# Antibody Recognition of MazF

The target is the mRNA interferase MazF from Actinomycetes.

Target sequence: MRGDIYELKSSPGAKGHEQRGPRFAVILQSDALLTSTVIAAPTSTSARAAGHRPEIRIGEERTRVLVEQVQAIDPEKCFGPLAGRLNRSEMEEIDDALKRVLGLSAPW

Starting antibody Fv, with heavy and light chains each numbered sequentially: VH: EVQLVESGAEVKKPGSSVKVSCKASGYTFGDYTIHWVRQAPGQGLEWMGGIITRLGEPYYAQKFQGRVTITADESTSTAYMELSSLRSEDTAVYYCARTYVQRGYHFDVWGQGTTVTVSS VL: QSALTQPASVSGSLGQSVTISCTGTSSDVGRLRGVSWYQQHPGKAPNLMIYEDTRASGVSNRFSGSKSGNTASLTISGLQAEDEADYYCSSKVSFWTFVFGGGTKLTVL

Predicted structure:
């Protein structure tokens, strides 16, 4: 479901997504859209803070969602166990970040 | 009136295979995932696997990997589950059930179940 | 793999309240809004009662779901004879996979 958080499996083929320490991905795709891949954004504890990188908690761990790295991910190849779900406040911050990253809120 | 209607009861010998059908009606078949859940006599529910019906993409519980095949035919709104190398422990009622999206958490509609008896 | 633990049986008198527990881990219960609950009468298919904190369509307001820590609970108030059944909790454990609890037989006295 949208807002679900999954652990990422270690994959040597994931260019640009290899990061130190445990990694997660957050589902951003509409629940009404049925696809073999899923639109998600990775997390990082070492990434620089930015307005488009909301901080979330997974258990006791704080991390940033790299919304600018939203992508289609193959859940069979890339996802491990379910790790949690965003709360309402975190979801709202992610939605705001998506609007900024995708240019959906700005008049031109 | 959303319904899932399963095929009739089956009696099988050890080592054979069984294929159960699940025909959907009253909704758009391709908008839902079909799952298979079994229940041995006097036992609990056990999730076996499911299929994204529009995409034809199956996925299986680790316990059944290699013995179960789940398919779907969108043109007839029917899903199938085939279990091979049957043993007496496979004697159970086999249910189909749906989730609204491929990521759904709950089975909102169930078939009536298909009794499969494996005996020598 | 992840097992959801339910008591084998619970009982209650007509008109009373009962609670059925479903205990798992942080990944299959604690981090989620709740589990799904199913009622099964003998010889019948399971029927969805609760998902997370929401009652399924047509389900009496006597049924409610809650969660505290790694334990989800189904509460049935105003117990009636027809509530006598088996109850199962269920949760999603990975993107593709699900698990059921072992089931709880509710006896109405």
């Amino acid at each position: 479901m949208r807002g679900d958080i999954y652990e990422l499996k270690s994959s040597p083929g994931a260019k640009g997504h290899e990061q130190r320490g445990p990694r997660f991905a957050v589902i951003l795709q509409s629940d009404a859209l049925l696809t073999s891949t899923v639109i998600a954004a990775p997390t990082s504890t070492s990434a620089r803070a930015a307005g488009h990188r909301p901080e979330i908690r997974i258990g006791e761990e704080r991390t940033r969602v790299l919304v600018e790295q939203v992508q289609a991910i193959d859940p069979e190849k890339c996802f491990g166990p379910l790790a949690g779900r965003l709360n309402r406040s975190e979801m709202e911050e992610i939605d705001d970040a998506l609007k900024r990253v995708l240019g959906l809120s700005a008049p031109w | 009136e959303v319904q899932l209607v399963e095929s009739g009861a089956e009696v099988k010998k050890p080592g054979s295979s069984v294929k159960v059908s699940c025909k959907a009606s009253g909704y758009t078949f391709g908008d839902y995932t079909i799952h298979w859940v079994r229940q041995a006599p006097g036992q609990g529910l056990e999730w076996m696997g499911g299929i994204i019906t529009r995409l034809g993409e199956p996925y299986y519980a680790q316990k059944f990997q290699g013995r179960v095949t789940i398919t779907a035919d969108e043109s007839t709104s029917t899903a199938y589950m085939e279990l091979s190398s049957l043993r007496s422990e496979d004697t159970a009622v086999y249910y189909c059930a749906r989730t609204y999206v491929q990521r759904g958490y709950h089975f909102d509609v169930w078939g009536q179940g298909t009794t499969v008896t494996v005996s020598s | 793999q992840s097992a959801l633990t339910q008591p084998a049986s619970v009982s209650g008198s007509l008109g009373q309240s009962v609670t059925i527990s479903c205990t798992g881990t942080s990944s299959d219960v604690g981090r989620l809004r709740g589990v799904s609950w199913y009622q099964q009468h003998p010889g019948k298919a399971p029927n969805l009662m609760i998902y997370e904190d929401t009652r399924a369509s047509g389900v009496s307001n006597r049924f409610s779901g809650s969660k505290s820590g790694n334990t989800a609970s189904l509460t049935i108030s105003g117990l009636q004879a027809e509530d006598e059944a088996d109850y199962y909790c269920s949760s999603k454990v990975s993107f593709w996979t699900f698990v059921f609890g072992g089931g709880t037989k509710l006896t109405v006295l």

All structures and binding outcomes here are computed predictions, with no experimental measurements behind them.

## Design 1

Heavy L55E replaces a leucine resting on target T35 and S36. Heavy Y105M replaces a tyrosine that contacts target M1, D4 and L82 and hydrogen-bonds to D4. The pair is expected to weaken the complex, so the start remains the running best. No reliable pose emerges; losing the hydrogen bond or charging a packing position could be responsible.

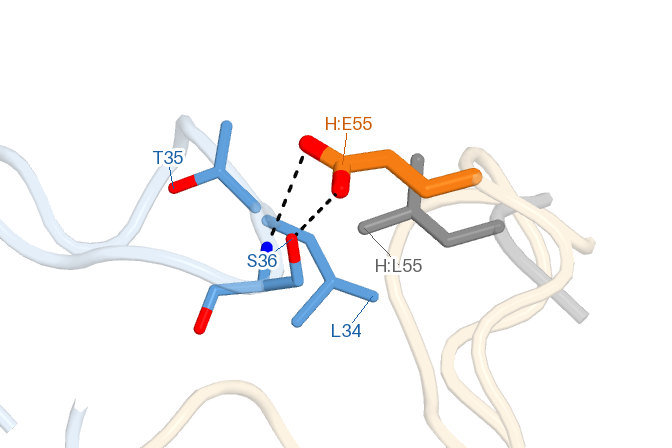
Heavy L55E is shown with the old side chain gray, the new one orange, and target L34, T35 and S36 blue. These views use one predicted model apiece and draw its polar contacts as dashes; the text counts only contacts that most of the models share.

## Design 2

Heavy Y105F removes the hydroxyl facing target D4, while light E52Y replaces the salt-bridge partner of target R85. Should both substitutions be made, predicted recognition deteriorates sharply. The new contacts are uncertain, but the loss of two polar interactions is a plausible cause.

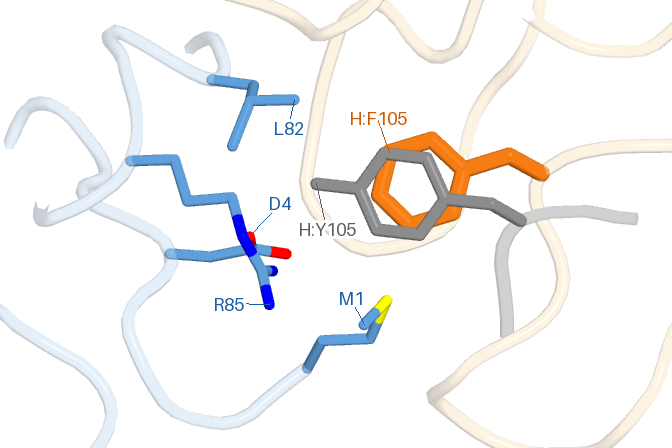
Heavy Y105F is shown with target M1, D4, L82 and R85.

## Design 3

Heavy L55Y enlarges the residue against target T35 and S36. Heavy Q102R replaces a glutamine that contacts target L34 and hydrogen-bonds to the T35 backbone. In the model, this variant seems to bind far less strongly than the running best. It cannot be placed with confidence; the larger side chains may crowd this target loop.

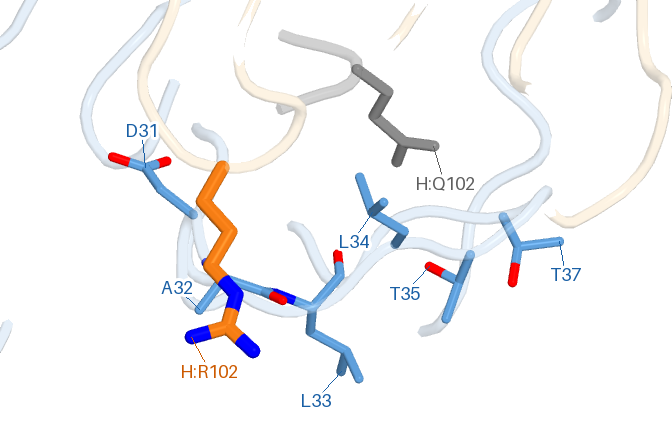
Heavy Q102R is overlaid on the earlier pose, beside target D31 through T35.

## Design 4

Heavy L55Y, beside target T35 and S36, now accompanies light F95M, which replaces a ring nestled among target Y6, V38, P75 and F79. These substitutions are expected to weaken the complex greatly. The geometry is unresolved, though flexible methionine may fill that hydrophobic cluster less well than phenylalanine.

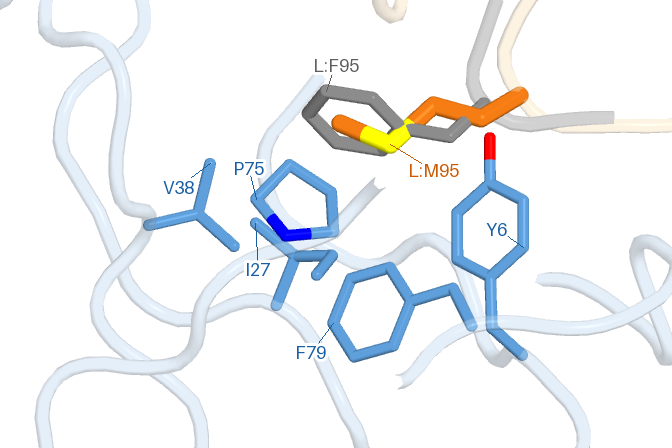
Light F95M is shown with target Y6, V38, P75 and F79.

## Design 5

Light V93A shortens a residue whose backbone hydrogen-bonds to that of target L82, and light F95M again removes the ring from the hydrophobic cluster. With both in place, predicted recognition deteriorates severely, and no dependable pose results. Since alanine can still form a backbone hydrogen bond, suspicion falls on F95M, although its effect is not isolated.

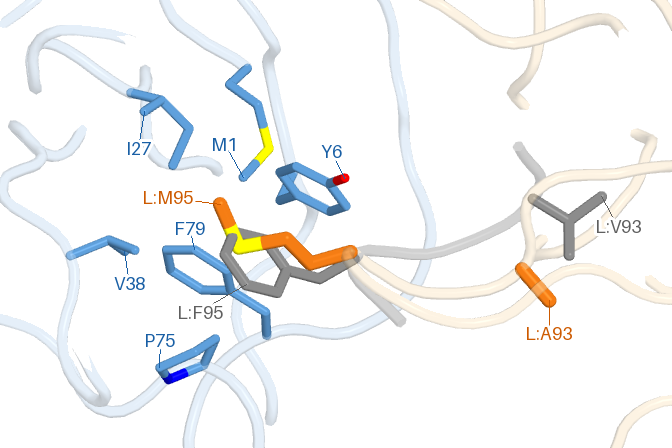
Light F95M and V93A are shown with target Y6, V38, P75 and F79.

## Design 6

Heavy R103H replaces an arginine that lies against target M1 and forms a salt bridge with D31. Light S94K replaces a serine grazing target Y6, G80 and L82. Modelled binding appears much weaker than for the running best. The arrangement is uncertain, but histidine probably forfeits the salt bridge, and lysine may lack room.

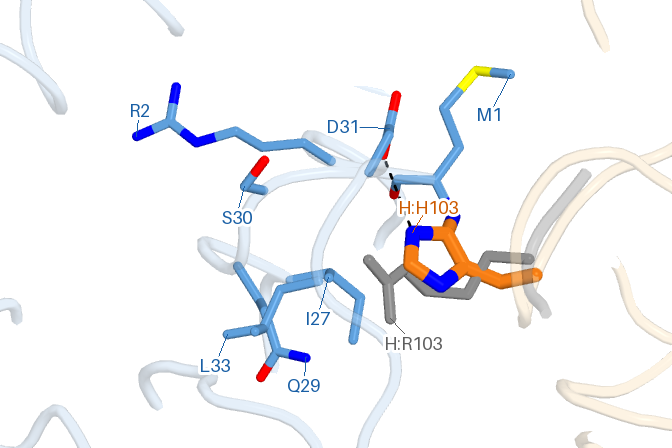
Heavy R103H is shown with target M1, Q29, S30 and D31.

## Design 7

Heavy L55G deletes the side chain touching target T35 and S36, and light F95L replaces the ring against target Y6, V38, P75 and F79. A much weaker complex is expected, leaving the start as the running best. No trustworthy pose is available, but both substitutions reduce the nonpolar surface on offer, which may explain the decline.

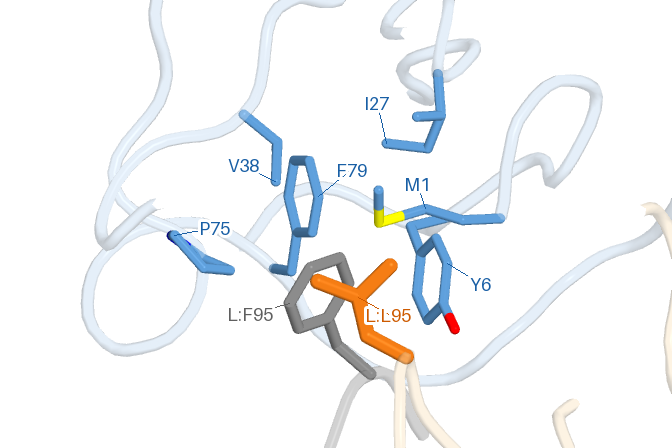
Light F95L is shown with target Y6, V38, P75 and F79.

## Design 8

Heavy V101L extends a residue that only brushes target D31 and L34. Light R33V removes a positive charge close to target R85. When both substitutions are made, predicted recognition improves, and this design becomes the running best.

Heavy L101 now packs against target D31, A32 and L34, and light V33 against target L82 and G84, while heavy Y105 and light L32 lose their packing on L82. Fuller contact and relief of charge repulsion may both contribute.

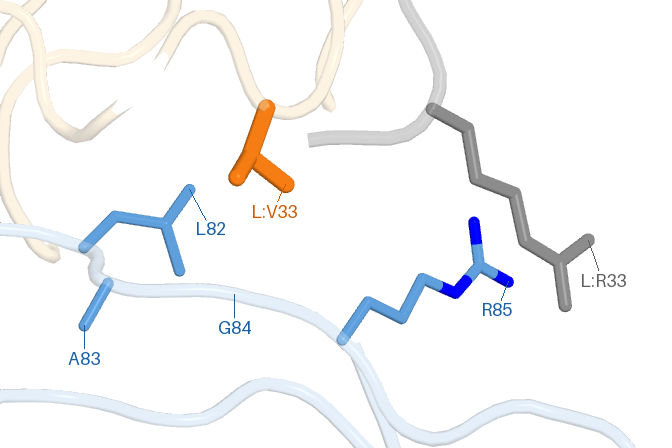
Light R33V is shown beside target L82 through R85, with the old binder overlaid on the new pose.

## Design 9

Heavy L101F enlarges the leucine against target D31, A32 and L34, while light F95L again replaces the ring in the hydrophobic cluster. The prediction suggests far weaker binding than for the running best, without a settled pose. Heavy F101 may be too bulky, but every design lacking light F95 fares badly, which points toward the missing ring.

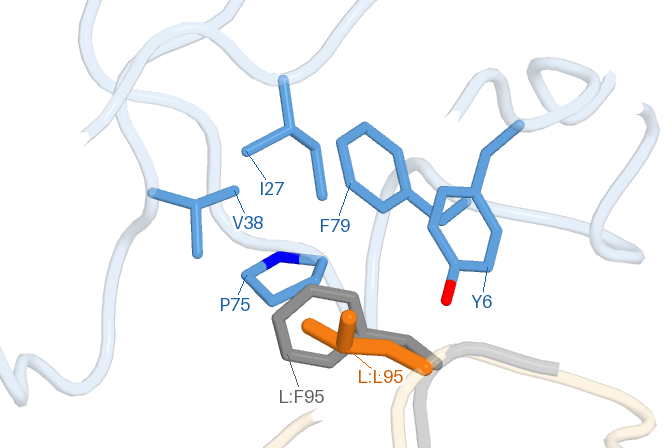
Light F95L is shown among target Y6, I27, V38, P75 and F79.

## Design 10

Heavy G30M adds a side chain where glycine skims target L34, and light V33I enlarges the valine on target L82 and G84. The pair is expected to weaken the complex and is not kept. Neither residue gains a partner, and heavy L101 loses its contact with target A32. The added bulk may disturb the fit without compensation.

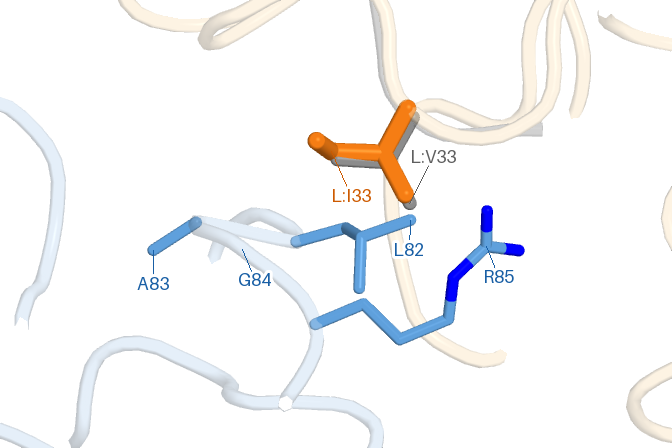
Light V33I is shown with target L82 through R85.

## Design 11

Heavy I52F replaces an isoleucine packed against target L34, and heavy E57F a glutamate marginally touching target S36. Should both be made, predicted recognition deteriorates.

Heavy F52 only grazes target L34, and heavy F57 finds no steady partner. Heavy L101 loses target A32, although light R31 gains a salt bridge with target E7. The rings apparently fit this surface poorly.

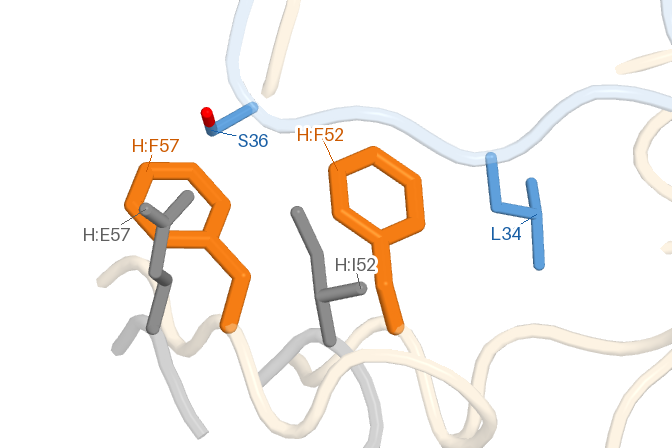
Heavy I52F and E57F are shown with target L34 and S36.

## Design 12

Heavy E57K reverses the charge beside target S36. Heavy R103Q replaces an arginine that contacts target M1, hydrogen-bonds to the S30 and L33 backbones, and pairs with D31. This variant seems, by prediction, to bind more strongly than the running best and takes its place.

Heavy K57 forms a salt bridge with target E76, while heavy Q103 touches target M1 and hydrogen-bonds to its backbone. Heavy Y105 regains target L82 as light K92 loses it. The new charge pair may outweigh the arginine's lost interactions, though the two substitutions cannot be separated.

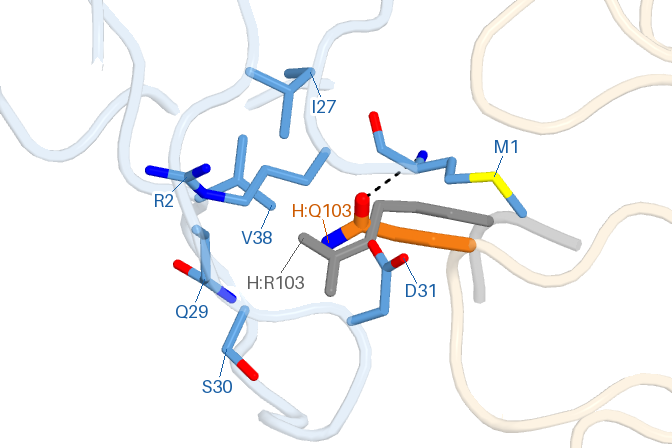
Heavy R103Q is shown with target M1, Q29, S30 and D31.

## Design 13

Light R31N replaces an arginine now paired with target E7, and light W96R a tryptophan resting on target P75. Together they are expected to weaken the complex.

Light N31 merely brushes target A83. Light R96 trades target P75 for a salt bridge with E76, and heavy L55 gains target L34. These gains apparently fail to repay the lost charge pair and proline packing.

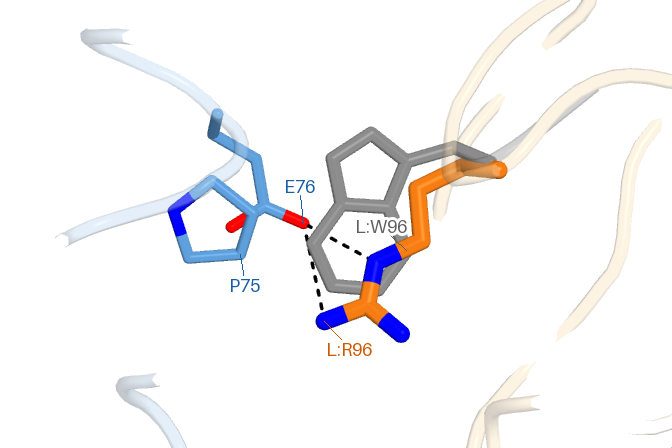
Light W96R is shown with target P75 and E76.

## Design 14

Light E52Y removes the carboxylate paired with target R85, and light W96M removes the ring on target P75. If both are introduced, predicted recognition declines.

Light Y52 scarcely reaches target M1 and R85, light M96 holds no stable contact, and heavy Q102 loses its hydrogen bond to target T35. These losses probably outweigh new packing by heavy L55 on target L34 and light K92 on target L82.

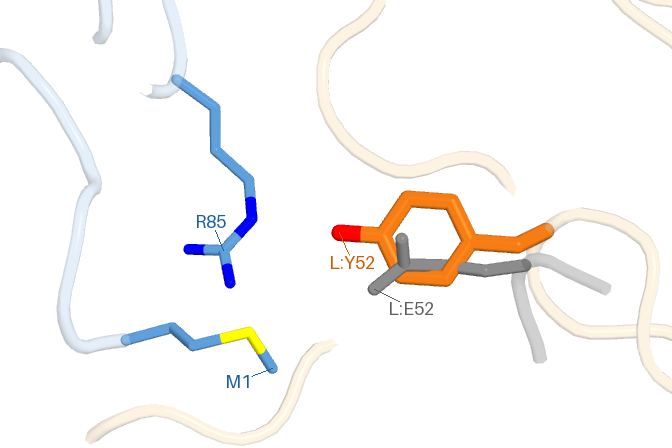
Light E52Y is shown with target M1 and R85.

## Design 15

Heavy G30F places a ring where glycine grazes target L34, and heavy K57H replaces the lysine paired with target E76. Computed binding appears weaker than for the running best, which remains design 12.

Heavy F30 makes no lasting contact, and heavy H57 offers target E76 only a hydrogen bond. Losing the salt bridge is the likely cost, even though light K92 regains target L82.

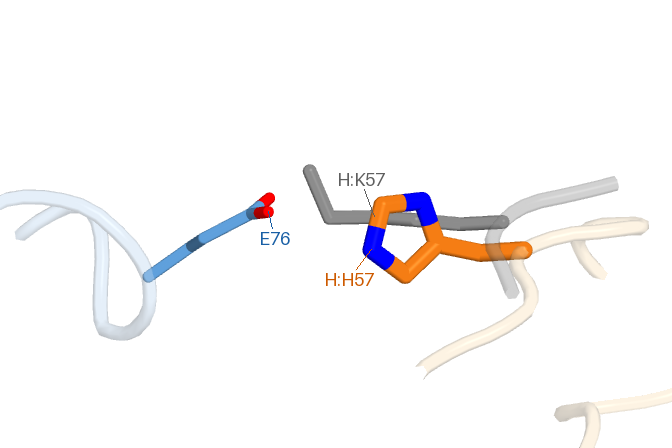
Heavy K57H is shown with target E76.

## Design 16

Heavy Q103F replaces the glutamine that touches and hydrogen-bonds to target M1, and light W96Y changes the ring on target P75. The pair is expected to strengthen the complex, and both substitutions are kept.

Heavy F103 packs against target M1, I27, Q29, D31 and V38, while light Y96 covers target P75 and E76. Heavy Q102 gains a hydrogen bond to the target L33 backbone, and heavy L55 picks up target L34 as heavy I52 releases it. Broader packing by either ring, or both, probably explains the gain.

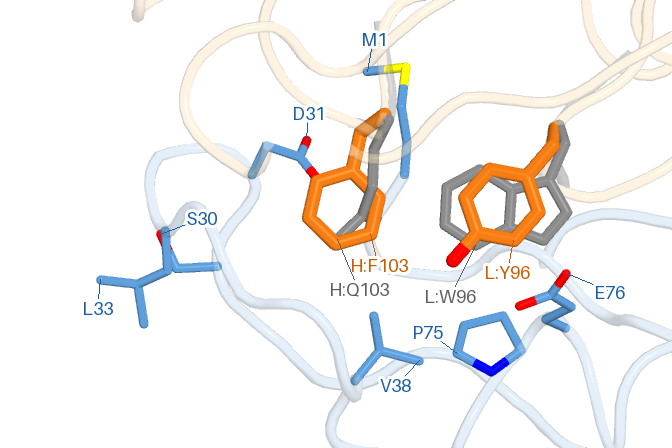
Heavy Q103F and light W96Y are shown with target M1, D31, V38, P75 and E76.

## What the predictions favor

Design 16 is the best overall, with predicted binding far better than the start and a confidently modelled interface. It carries heavy E57K, V101L and R103F, and light R33V and W96Y.

Final sequence: VH: EVQLVESGAEVKKPGSSVKVSCKASGYTFGDYTIHWVRQAPGQGLEWMGGIITRLGKPYYAQKFQGRVTITADESTSTAYMELSSLRSEDTAVYYCARTYLQFGYHFDVWGQGTTVTVSS VL: QSALTQPASVSGSLGQSVTISCTGTSSDVGRLVGVSWYQQHPGKAPNLMIYEDTRASGVSNRFSGSKSGNTASLTISGLQAEDEADYYCSSKVSFYTFVFGGGTKLTVL

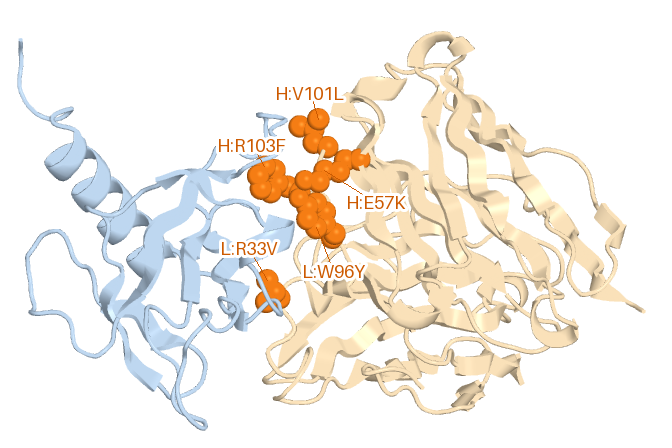
The final complex is shown with the target pale blue, the binder pale orange, and side chains that differ from the start as orange spheres.

Because substitutions come in pairs, preferences at single positions are inferences. The predictions favor phenylalanine at light 95, against target Y6, V38, P75 and F79, and at heavy 103, against the adjoining surface around target M1 and I27. An aromatic ring at light 96 suits target P75. Leucines at heavy 55 and 101 suit the loop around target L34, and valine at light 33 fits against target L82 and G84.

Around this packing, the models favor complementary charges: heavy K57 with target E76, and light E52 with target R85. Heavy Y105 supplies a hydrogen bond to target D4, while heavy Q102, light R31 and the light V93 backbone bond to the target's backbone.

The predictions argue against aliphatic replacements for light F95, a positive charge facing target R85, loss of either complementary charge pair, and added bulk at heavy 30, 52 or 55 or beyond valine at light 33. A larger side chain appears useful only where the target offers it a surface to pack against.